Editing a minibinder against the Gene product 88 domain-containing protein

A methionine in a loop between helical stretches is the landmark of this site on the target, the Gene product 88 domain-containing protein. Every structure and change in binding described here comes from computation, not measurement.

Target: MSKKNAQKKEFTMSREEYIEHLSMKSNEVHMTTKNSKTGCGVIDLAFPVITCREDAPCKKGGCYCCKGTQVMATVQGAYYRNYRLYHEDPVDFWNQVWFKLAHCGLLRCRYFDCGDCPDYAFVEGMVATAKKFPEMKFMAFTKKYFLVNQWIDNNGNLPDNLNIIFSAWDKDWEVLNPHHLPVAYVDFKDSEKTPVLPAKYQTCPNQKDKTITCSMCGKCWRKDLGAVVFKQH

Starting binder: NDDDYDKKIIVEVFGIDGKVLVYIAVLDKDGDEITFRLFEFDDNATIKDVKDTAKEVKADYGDDVSVSAFLMDGDGYIKEHLARIN

The two are predicted to dock like this:
């Protein structure tokens, strides 16, 4: 029997139209275990860059999630879906997250591989989640210092299994850290932008060897991390 | 040069009657997506059909890009990486 080539048609859709389409296409929260940096031992939850601070580098196009596979329209569509779902029905959003955490078989979760903490209620959600899954460890980088500081001011210490790391930026960027949380610094290519680094700090082995994933390393989930420095690339 | 000798792996991957949705990412030399193209194939699509289409897409953008073709599921997530044309 002779072989027949498959027929095809192309759909024309702008990047913005496609991202919006994907964000509305499903009511399932997106969490992945296939992020190449964090590896298969970490489940990730992310938001779009519109959740970052107005003055953050992400708003200026200088952040990590504006590069590589993160910029793919299909990936951005999943992040905008999470944003929509969180705001439309936060109770259902967290129920879906908890279901995925209960069934993933993993011990580590990372927030904000893209985006940042959208509001104070999300800080409360992260805390509740850490308490609900005491066998897991949770990590988040954030520039939303005021939300986290406010929660600690009101409630005391974060759960032992929730490591929130304040992200610094250039030498002119202020990190408001009265509660002495771990800090992530950037070592810029332009050394004039690099802040004075602390005397002791950790480095990210993934930056030297991409085969070393966060699943293998795990240091960013530790409360005693102190400072970590990422080279700008 | 690979396993695209008219293999019909795509037929076994599809659980949905009818159509195959393929997302083709167009990547610059740093691996950043500069645009994408969307194609719907009939259910008899093979890896060769997808590779041929990816080559057409790459030709539209020239030697400075690479393309990666992905099978999409019904929720709009990437299900499988099907091909790369450098």
């Amino acid at each position: 029997m002779s072989k027949k080539n498959a027929q095809k048609k192309e759909f024309t859709m702008s990047r913005e139209e496609y991202i919006e389409h994907l964000s509305m296409k499903s009511n399932e929260v997106h969490m992945t275990t296939k992020n190449s940096k964090t590896g298969c031992g970490v489940i990730d939850l992310a938001f779009p860059v519109i959740t970052c601070r107005e003055d953050a580098p992400c708003k200026k196009g200088g952040c990590y999630c504006c590069k590589g596979t993160q910029v793919m329209a299909t990936v951005q569509g999943a992040y905008y879906r999470n944003y929509r779902l969180y705001h439309e029905d936060p109770v259902d959003f967290w129920n879906q997250v908890w279901f995925k955490l209960a069934h993933c078989g993993l011990l580590r979760c990372r927030y904000f591989d893209c985006g940042d903490c959208p509001d104070y209620a999300f800080v409360e959600g992260m805390v509740a989640t850490a308490k609900k899954f005491p066998e897991m460890k949770f990590m988040a980088f954030t520039k939303k210092y005021f939300l986290v500081n406010q929660w600690i001011d009101n409630n005391g210490n974060l759960p032992d299994n929730l490591n929130i790391i304040f992200s610094a930026w250039d030498k002119d960027w202020e990190v408001l850290n009265p509660h002495h949380l771990p800090v992530a610094y950037v070592d810029f290519k332009d050394s004039e932008k690099t802040p004075v680094l602390p005397a002791k700090y950790q480095t990210c082995p993934n930056q030297k060897d991409k085969t070393i994933t966060c699943s293998m390393c795990g240091k960013c989930w530790r409360k005693d991390l102190g400072a970590v420095v990422f080279k700008q690339h | 040069n690979d396993d695209d000798y008219d293999k019909k792996i795509i037929v076994e991957v599809f659980g949905i009657d009818g159509k195959v949705l393929v997302y083709i990412a167009v990547l610059d030399k740093d691996g950043d997506e500069i645009t994408f193209r969307l194609f719907e194939f009939d259910d008899n699509a093979t890896i060769k059909d997808v590779k041929d289409t990816a080559k057409e897409v790459k030709a539209d953008y020239g030697d400075d890009v690479s393309v990666s073709a992905f099978l999409m599921d019904g929720d709009g997530y990437i299900k499988e990486h099907l091909a790369r044309i450098n």

Edits always affect the 86-residue binder, and the residues they contact are the target's. Each variant is built on and compared with the reference, the best design so far.

Variant 1 has tryptophan in place of Tyr77, a strand residue that touches His30, Ala78 and Arg81 and hydrogen-bonds to Arg81 and the Glu28 backbone. Its predicted affinity about equals that of the reference. Tryptophan keeps the packing without the hydrogen bonds, suggesting that they add little.

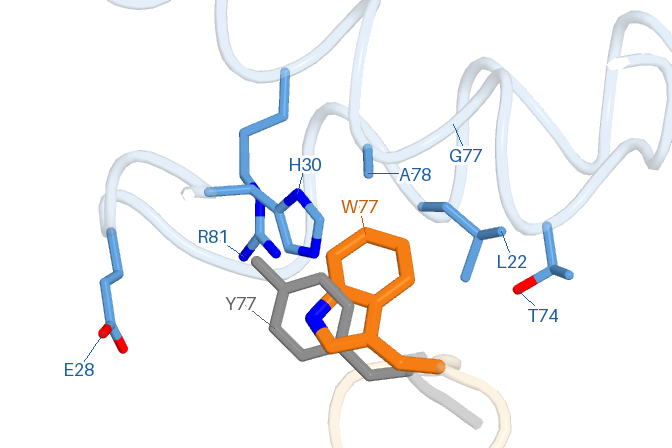
Tryptophan in place of Tyr77 near target Glu28, His30 and Arg81, with the old side chain gray, the new one orange and target residues blue. Only one of the repeated predictions is pictured each time, with dashes for its possible hydrogen bonds; the text follows the consensus of the predictions, so the two can differ.

Variant 2 has glutamate in place of Phe70, a strand residue resting against the target's Met72. Computationally, it binds less well than the reference. Glutamate only grazes the methionine, whose greasy side chain probably prefers a ring to a charge.

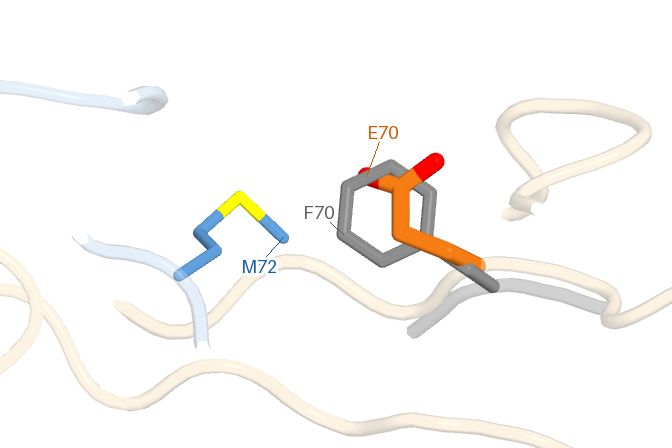
Glutamate in place of Phe70, beside target Met72.

Variant 3 has arginine in place of Glu40, glutamate in place of Asp42 and asparagine in place of Asp75. Strand residue Glu40 touches Lys9 and Phe11, loop residue Asp42 touches Gln7, and loop residue Asp75 meets Ser26 and Arg81 near the like-charged Glu28. Predicted affinity holds steady. All three keep their backbone hydrogen bonds, and relief of the repulsion may offset lost packing against Lys9 and Ser26.

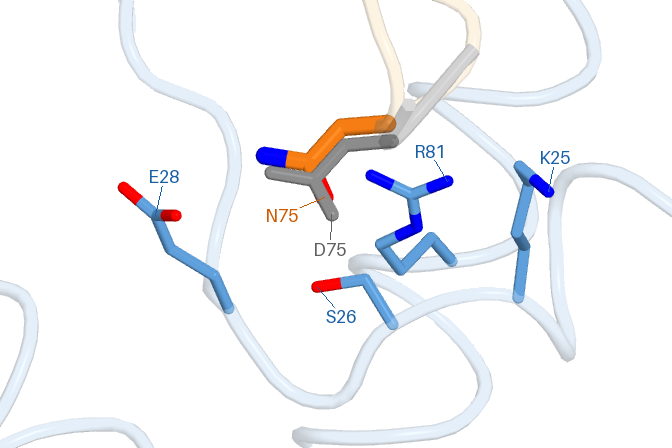
Asparagine in place of Asp75, with target Ser26, Glu28 and Arg81.

Variant 4 has methionine in place of Phe36, phenylalanine in place of Asp49 and glutamine in place of Ile78. Strand residue Phe36 covers Ser14, Arg15, Tyr18 and Ala73, helical Asp49 grazes Asn5 and Ala6, and strand residue Ile78 touches Thr74. Modelled binding is impaired. Phe49 gains packing and Gln78 a hydrogen bond to Thr74, but Met36 retains only Tyr18, a plausible cost.

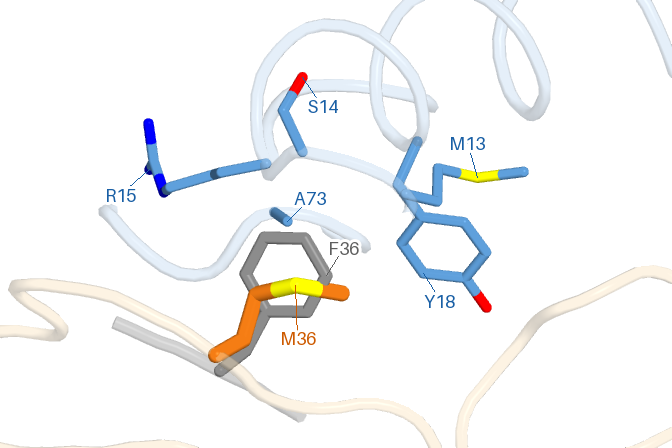
Methionine in place of Phe36, with target Ser14, Arg15, Tyr18 and Ala73.

Variant 5 has phenylalanine in place of Ile10, asparagine in place of Ala25 and aspartate in place of Tyr77, all in strands. Ile10 has no steady contact, Ala25 grazes the target's Met72, and Tyr77 lies against His30, Ala78 and Arg81. Grafting these edits on improves the predicted grip, making this the reference. Asp77 forms a salt bridge with Arg81 and the binder's Ile78 reaches Met72. The charge pairing may help, though no edit is isolated.

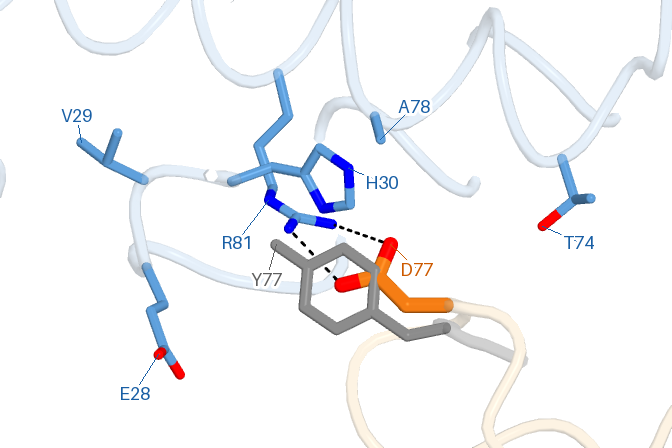
Aspartate in place of Tyr77, with target His30 and Arg81.

Variant 6 has phenylalanine in place of Tyr23, asparagine in place of Arg37 and methionine in place of Asn44. Strand residue Tyr23 spans Tyr18 and target residues 72 to 74, hydrogen-bonding to the Ala73 backbone. Strand residue Arg37 salt-bridges Glu10, and loop residue Asn44 touches Ala6. Predicted affinity trails the reference by far. The binder shifts, Phe23 touches only Ala73 and the salt bridge disappears, so lost polar anchors may contribute.

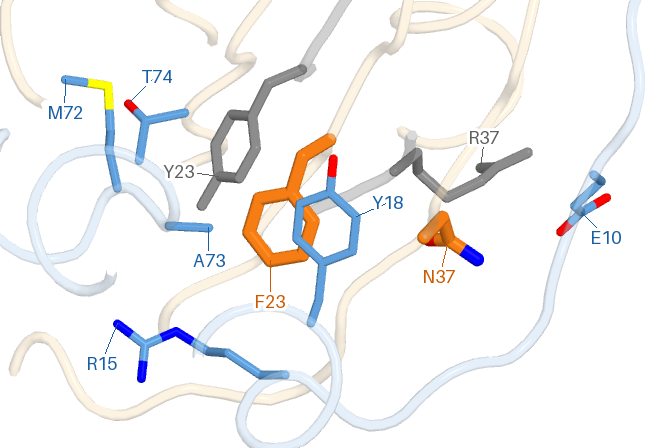
Phenylalanine in place of Tyr23 and asparagine in place of Arg37, with target Glu10, Tyr18 and Ala73.

Variant 7 has leucine in place of Phe41, a strand residue lying against Lys8. Computationally, it compares unfavorably with the reference. Leucine still touches Lys8, so the contacts leave this unexplained, though a ring may suit lysine's long, charged side chain better.

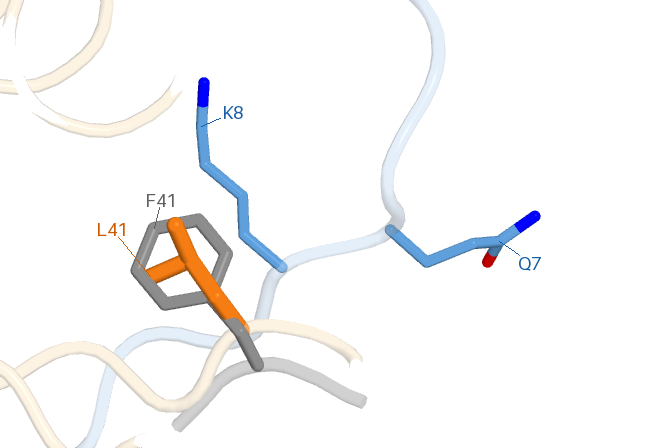
Leucine in place of Phe41, with target Gln7 and Lys8.

Variant 8 has glutamine in place of Glu40, which pairs backbones with Lys9 and touches Phe11. With this edit, predicted affinity falls sharply. Local contacts survive and offer no explanation, but the binder moves, and its Tyr23 loses the target's Met72, Thr74 and the bond to Ala73.

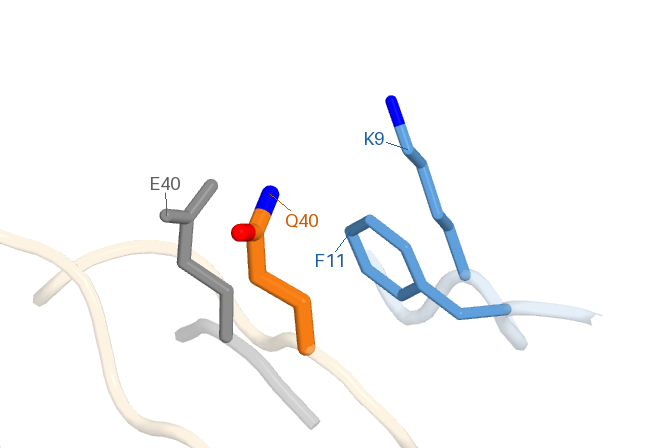
Glutamine in place of Glu40, with target Lys9 and Phe11.

Variant 9 has phenylalanine in place of Leu38, serine in place of Asp77 and glutamate in place of Lys79, all in strands. Leu38 pairs backbones with Phe11 and touches Tyr18, Asp77 salt-bridges Arg81, and Lys79 grazes Lys34. Modelled binding is severely impaired, with no reliable placement of the binder. Crowding at 38 or the missing charge at 77 could be responsible.

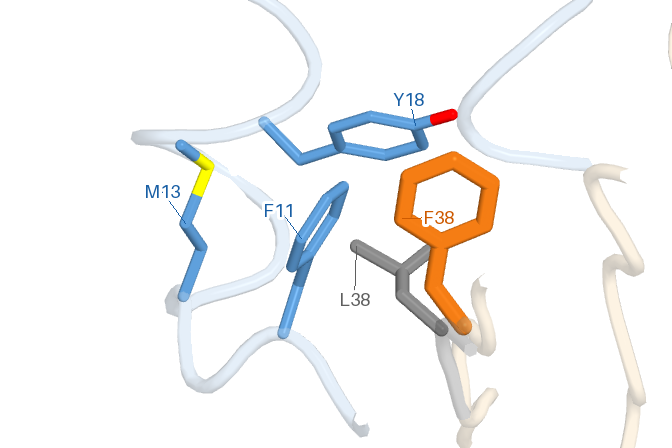
Phenylalanine in place of Leu38, with target Phe11, Met13 and Tyr18.

Variant 10 has leucine in place of Tyr23, leucine in place of Phe41 and tyrosine in place of Phe70. The old rings contact the Ala73 region, Lys8 and the target's Met72, respectively. These edits greatly loosen the predicted grip, leaving the binder's position uncertain. Leu41 is unfavorable alone, but its share here is unknown.

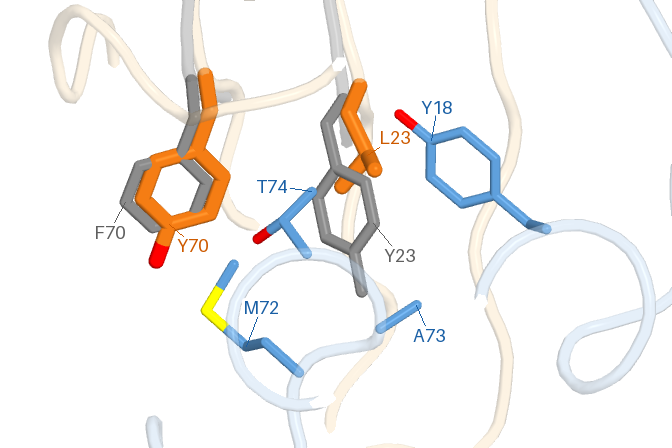
Leucine in place of Tyr23 and tyrosine in place of Phe70, with target Tyr18, Met72 and Ala73.

Variant 11 has leucine in place of Phe41, isoleucine in place of Phe70 and serine in place of Asp77, which contact Lys8, the target's Met72 and Arg81, respectively. Predicted affinity lies far below the reference, and no trustworthy complex emerges. Removing rings and a charge may weaken several patches at once.

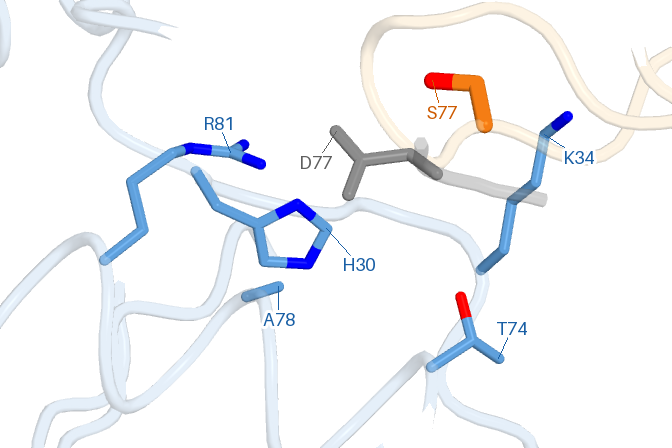
Serine in place of Asp77, overlaid on the reference pose, with target His30 and Arg81.

Variant 12 has leucine in place of Arg37, methionine in place of Phe39 and methionine in place of Phe70. Arg37 salt-bridges Glu10, strand residue Phe39 covers Lys8 and Glu10, and Phe70 meets the target's Met72. Computationally, it binds far worse, without a dependable docking arrangement. Leucine cannot balance the charge of Glu10, one possible cause.

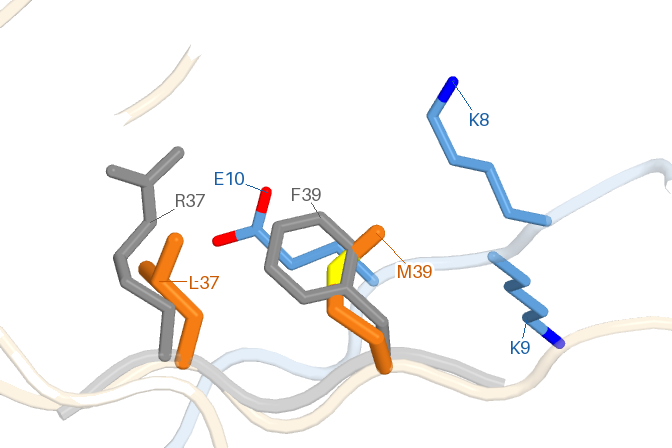
Leucine in place of Arg37 and methionine in place of Phe39, with target Lys8 and Glu10.

Variant 13 has glutamate in place of Lys7, methionine in place of Glu33 and tyrosine in place of Asn44. Strand residue Lys7 grazes Lys3 and Lys4, loop residue Glu33 salt-bridges Arg15 and bonds to the Ala73 backbone, and Asn44 touches Ala6. Predicted affinity drops steeply. The binder cannot be placed with confidence, perhaps partly because methionine cannot replace those polar links.

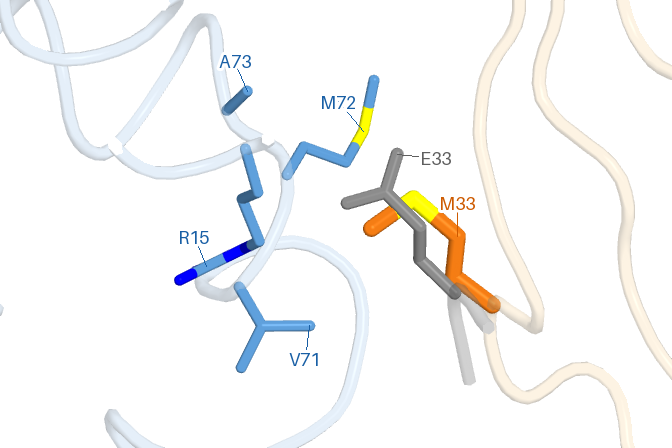
Methionine in place of Glu33, with target Arg15, Met72 and Ala73.

Variant 14 has isoleucine in place of Leu21, threonine in place of Tyr23 and glutamine in place of Glu40. Strand residue Leu21 has no steady contact, Tyr23 spans Tyr18 and target residues 72 to 74, and Glu40 meets Lys9 and Phe11. Modelled binding is improved, and this becomes the reference. The binder resettles, with Thr23 touching only Tyr18 and Ile21 grazing it. The binder's Glu12 takes over the Ala73 backbone bond from its Tyr23 and Glu33, while its Phe10 reaches Gly68. Gln40 is costly alone, so context matters: the smaller threonine may make room for this arrangement.

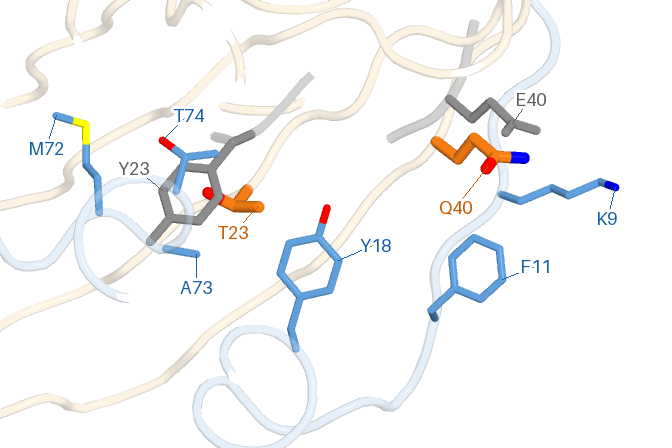
Threonine in place of Tyr23 and glutamine in place of Glu40, with target Lys9, Phe11, Tyr18 and Ala73.

Variant 15 has leucine in place of Glu12, lysine in place of Arg37 and aspartate in place of Ile78. Strand residue Glu12 hydrogen-bonds to Ala73 and Thr74, Arg37 salt-bridges Glu10, and Ile78 touches Thr69 and the target's Met72. Together they greatly weaken the predicted grip. Lys37 keeps the salt bridge, but Leu12 loses steady contact and Asp78 leaves the methionine, making those two the likelier causes.

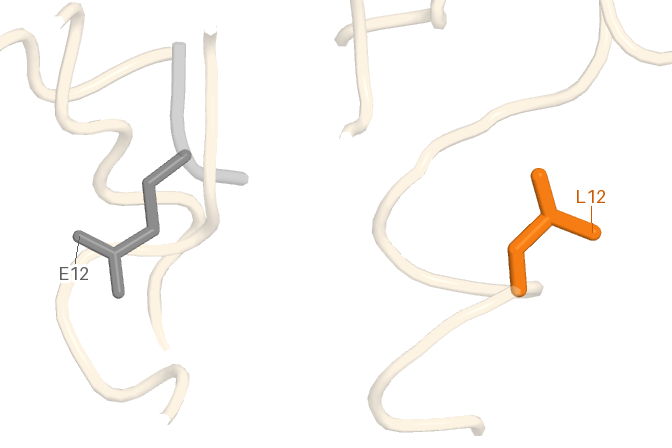
Leucine in place of Glu12, with the reference overlaid on the variant's pose and no target residue near enough to draw.

Variant 16 has glutamate in place of Asp52, a helical residue without steady target contact. Its predicted affinity exceeds that of the reference, which it replaces. Glu52 merely brushes Asn5 and the binder's Asp42 loses packing against Gln7, so contacts hardly explain the gain. Glutamate's greater preference for helices may help.

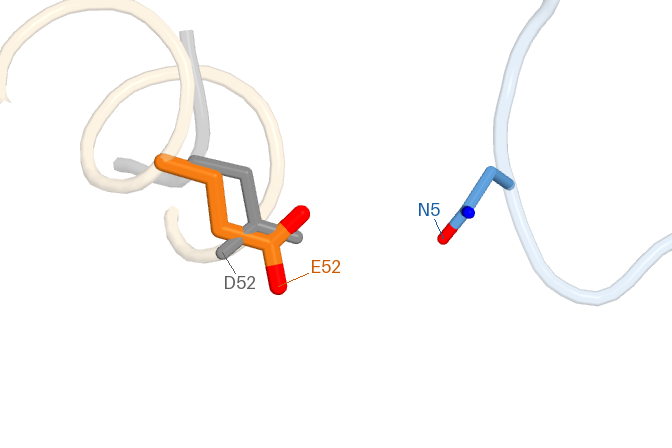
Glutamate in place of Asp52, near target Asn5.

Variant 17 has methionine in place of Asp77, which now hydrogen-bonds to His30 and Thr32 and touches Lys34. Computationally, it binds far less well than the reference. Methionine rests against His30 and Ala78 without those bonds, the binder slides, and its Glu12 loses the Ala73 bond. Aspartate probably helps secure this arrangement.

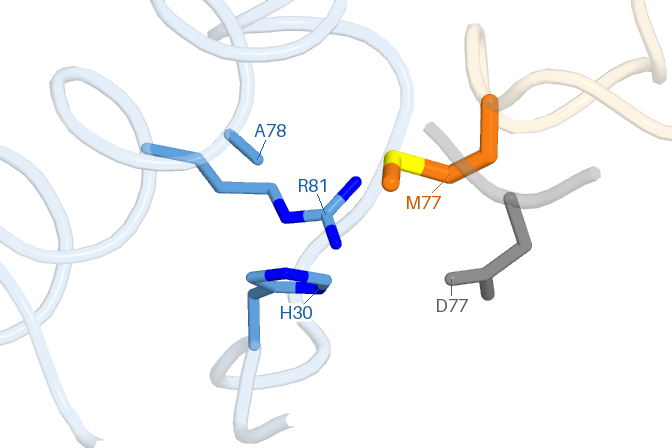
Methionine in place of Asp77, with the reference overlaid on the variant's pose near target His30, Ala78 and Arg81.

The best design is variant 16, which also carries the edits of variants 5 and 14. It has a confidently modelled interface and is predicted to bind far better than the start.

Final binder: NDDDYDKKIFVEVFGIDGKVIVTINVLDKDGDEITFRLFQFDDNATIKDVKETAKEVKADYGDDVSVSAFLMDGDGDIKEHLARIN

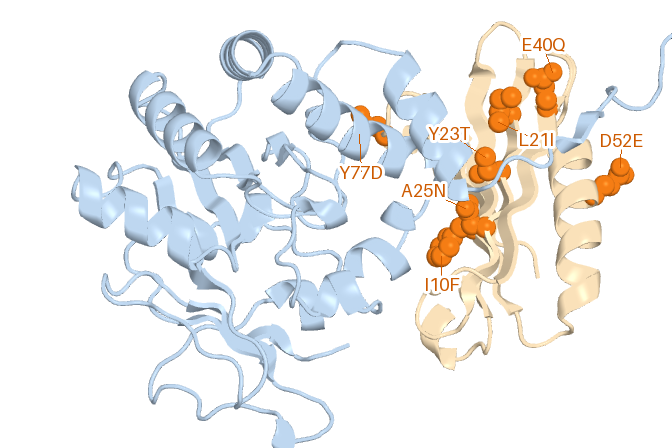
The final complex, with the target pale blue, the binder pale orange and side chains that differ from the start as orange spheres.

The predictions favor a binder that pairs its backbone at 38, 40 and 42 with the target's Phe11, Lys9 and Gln7. Alongside, they favor binder Phe41 against Lys8, Phe36 against Tyr18 and a positive charge at 37 for Glu10. The target's Met72 suits nonpolar partners such as Phe70 and Ile78, while the neighboring Ala73 backbone suits a hydrogen-bonding side chain, supplied by Glu12 when a small threonine occupies 23. Aspartate at 77, facing His30 and Thr32, and glutamate at 52 complete the preferred set. The predictions argue against glutamate at 70, leucine at 41, methionine at 77 and glutamine at 40 without its companion edits.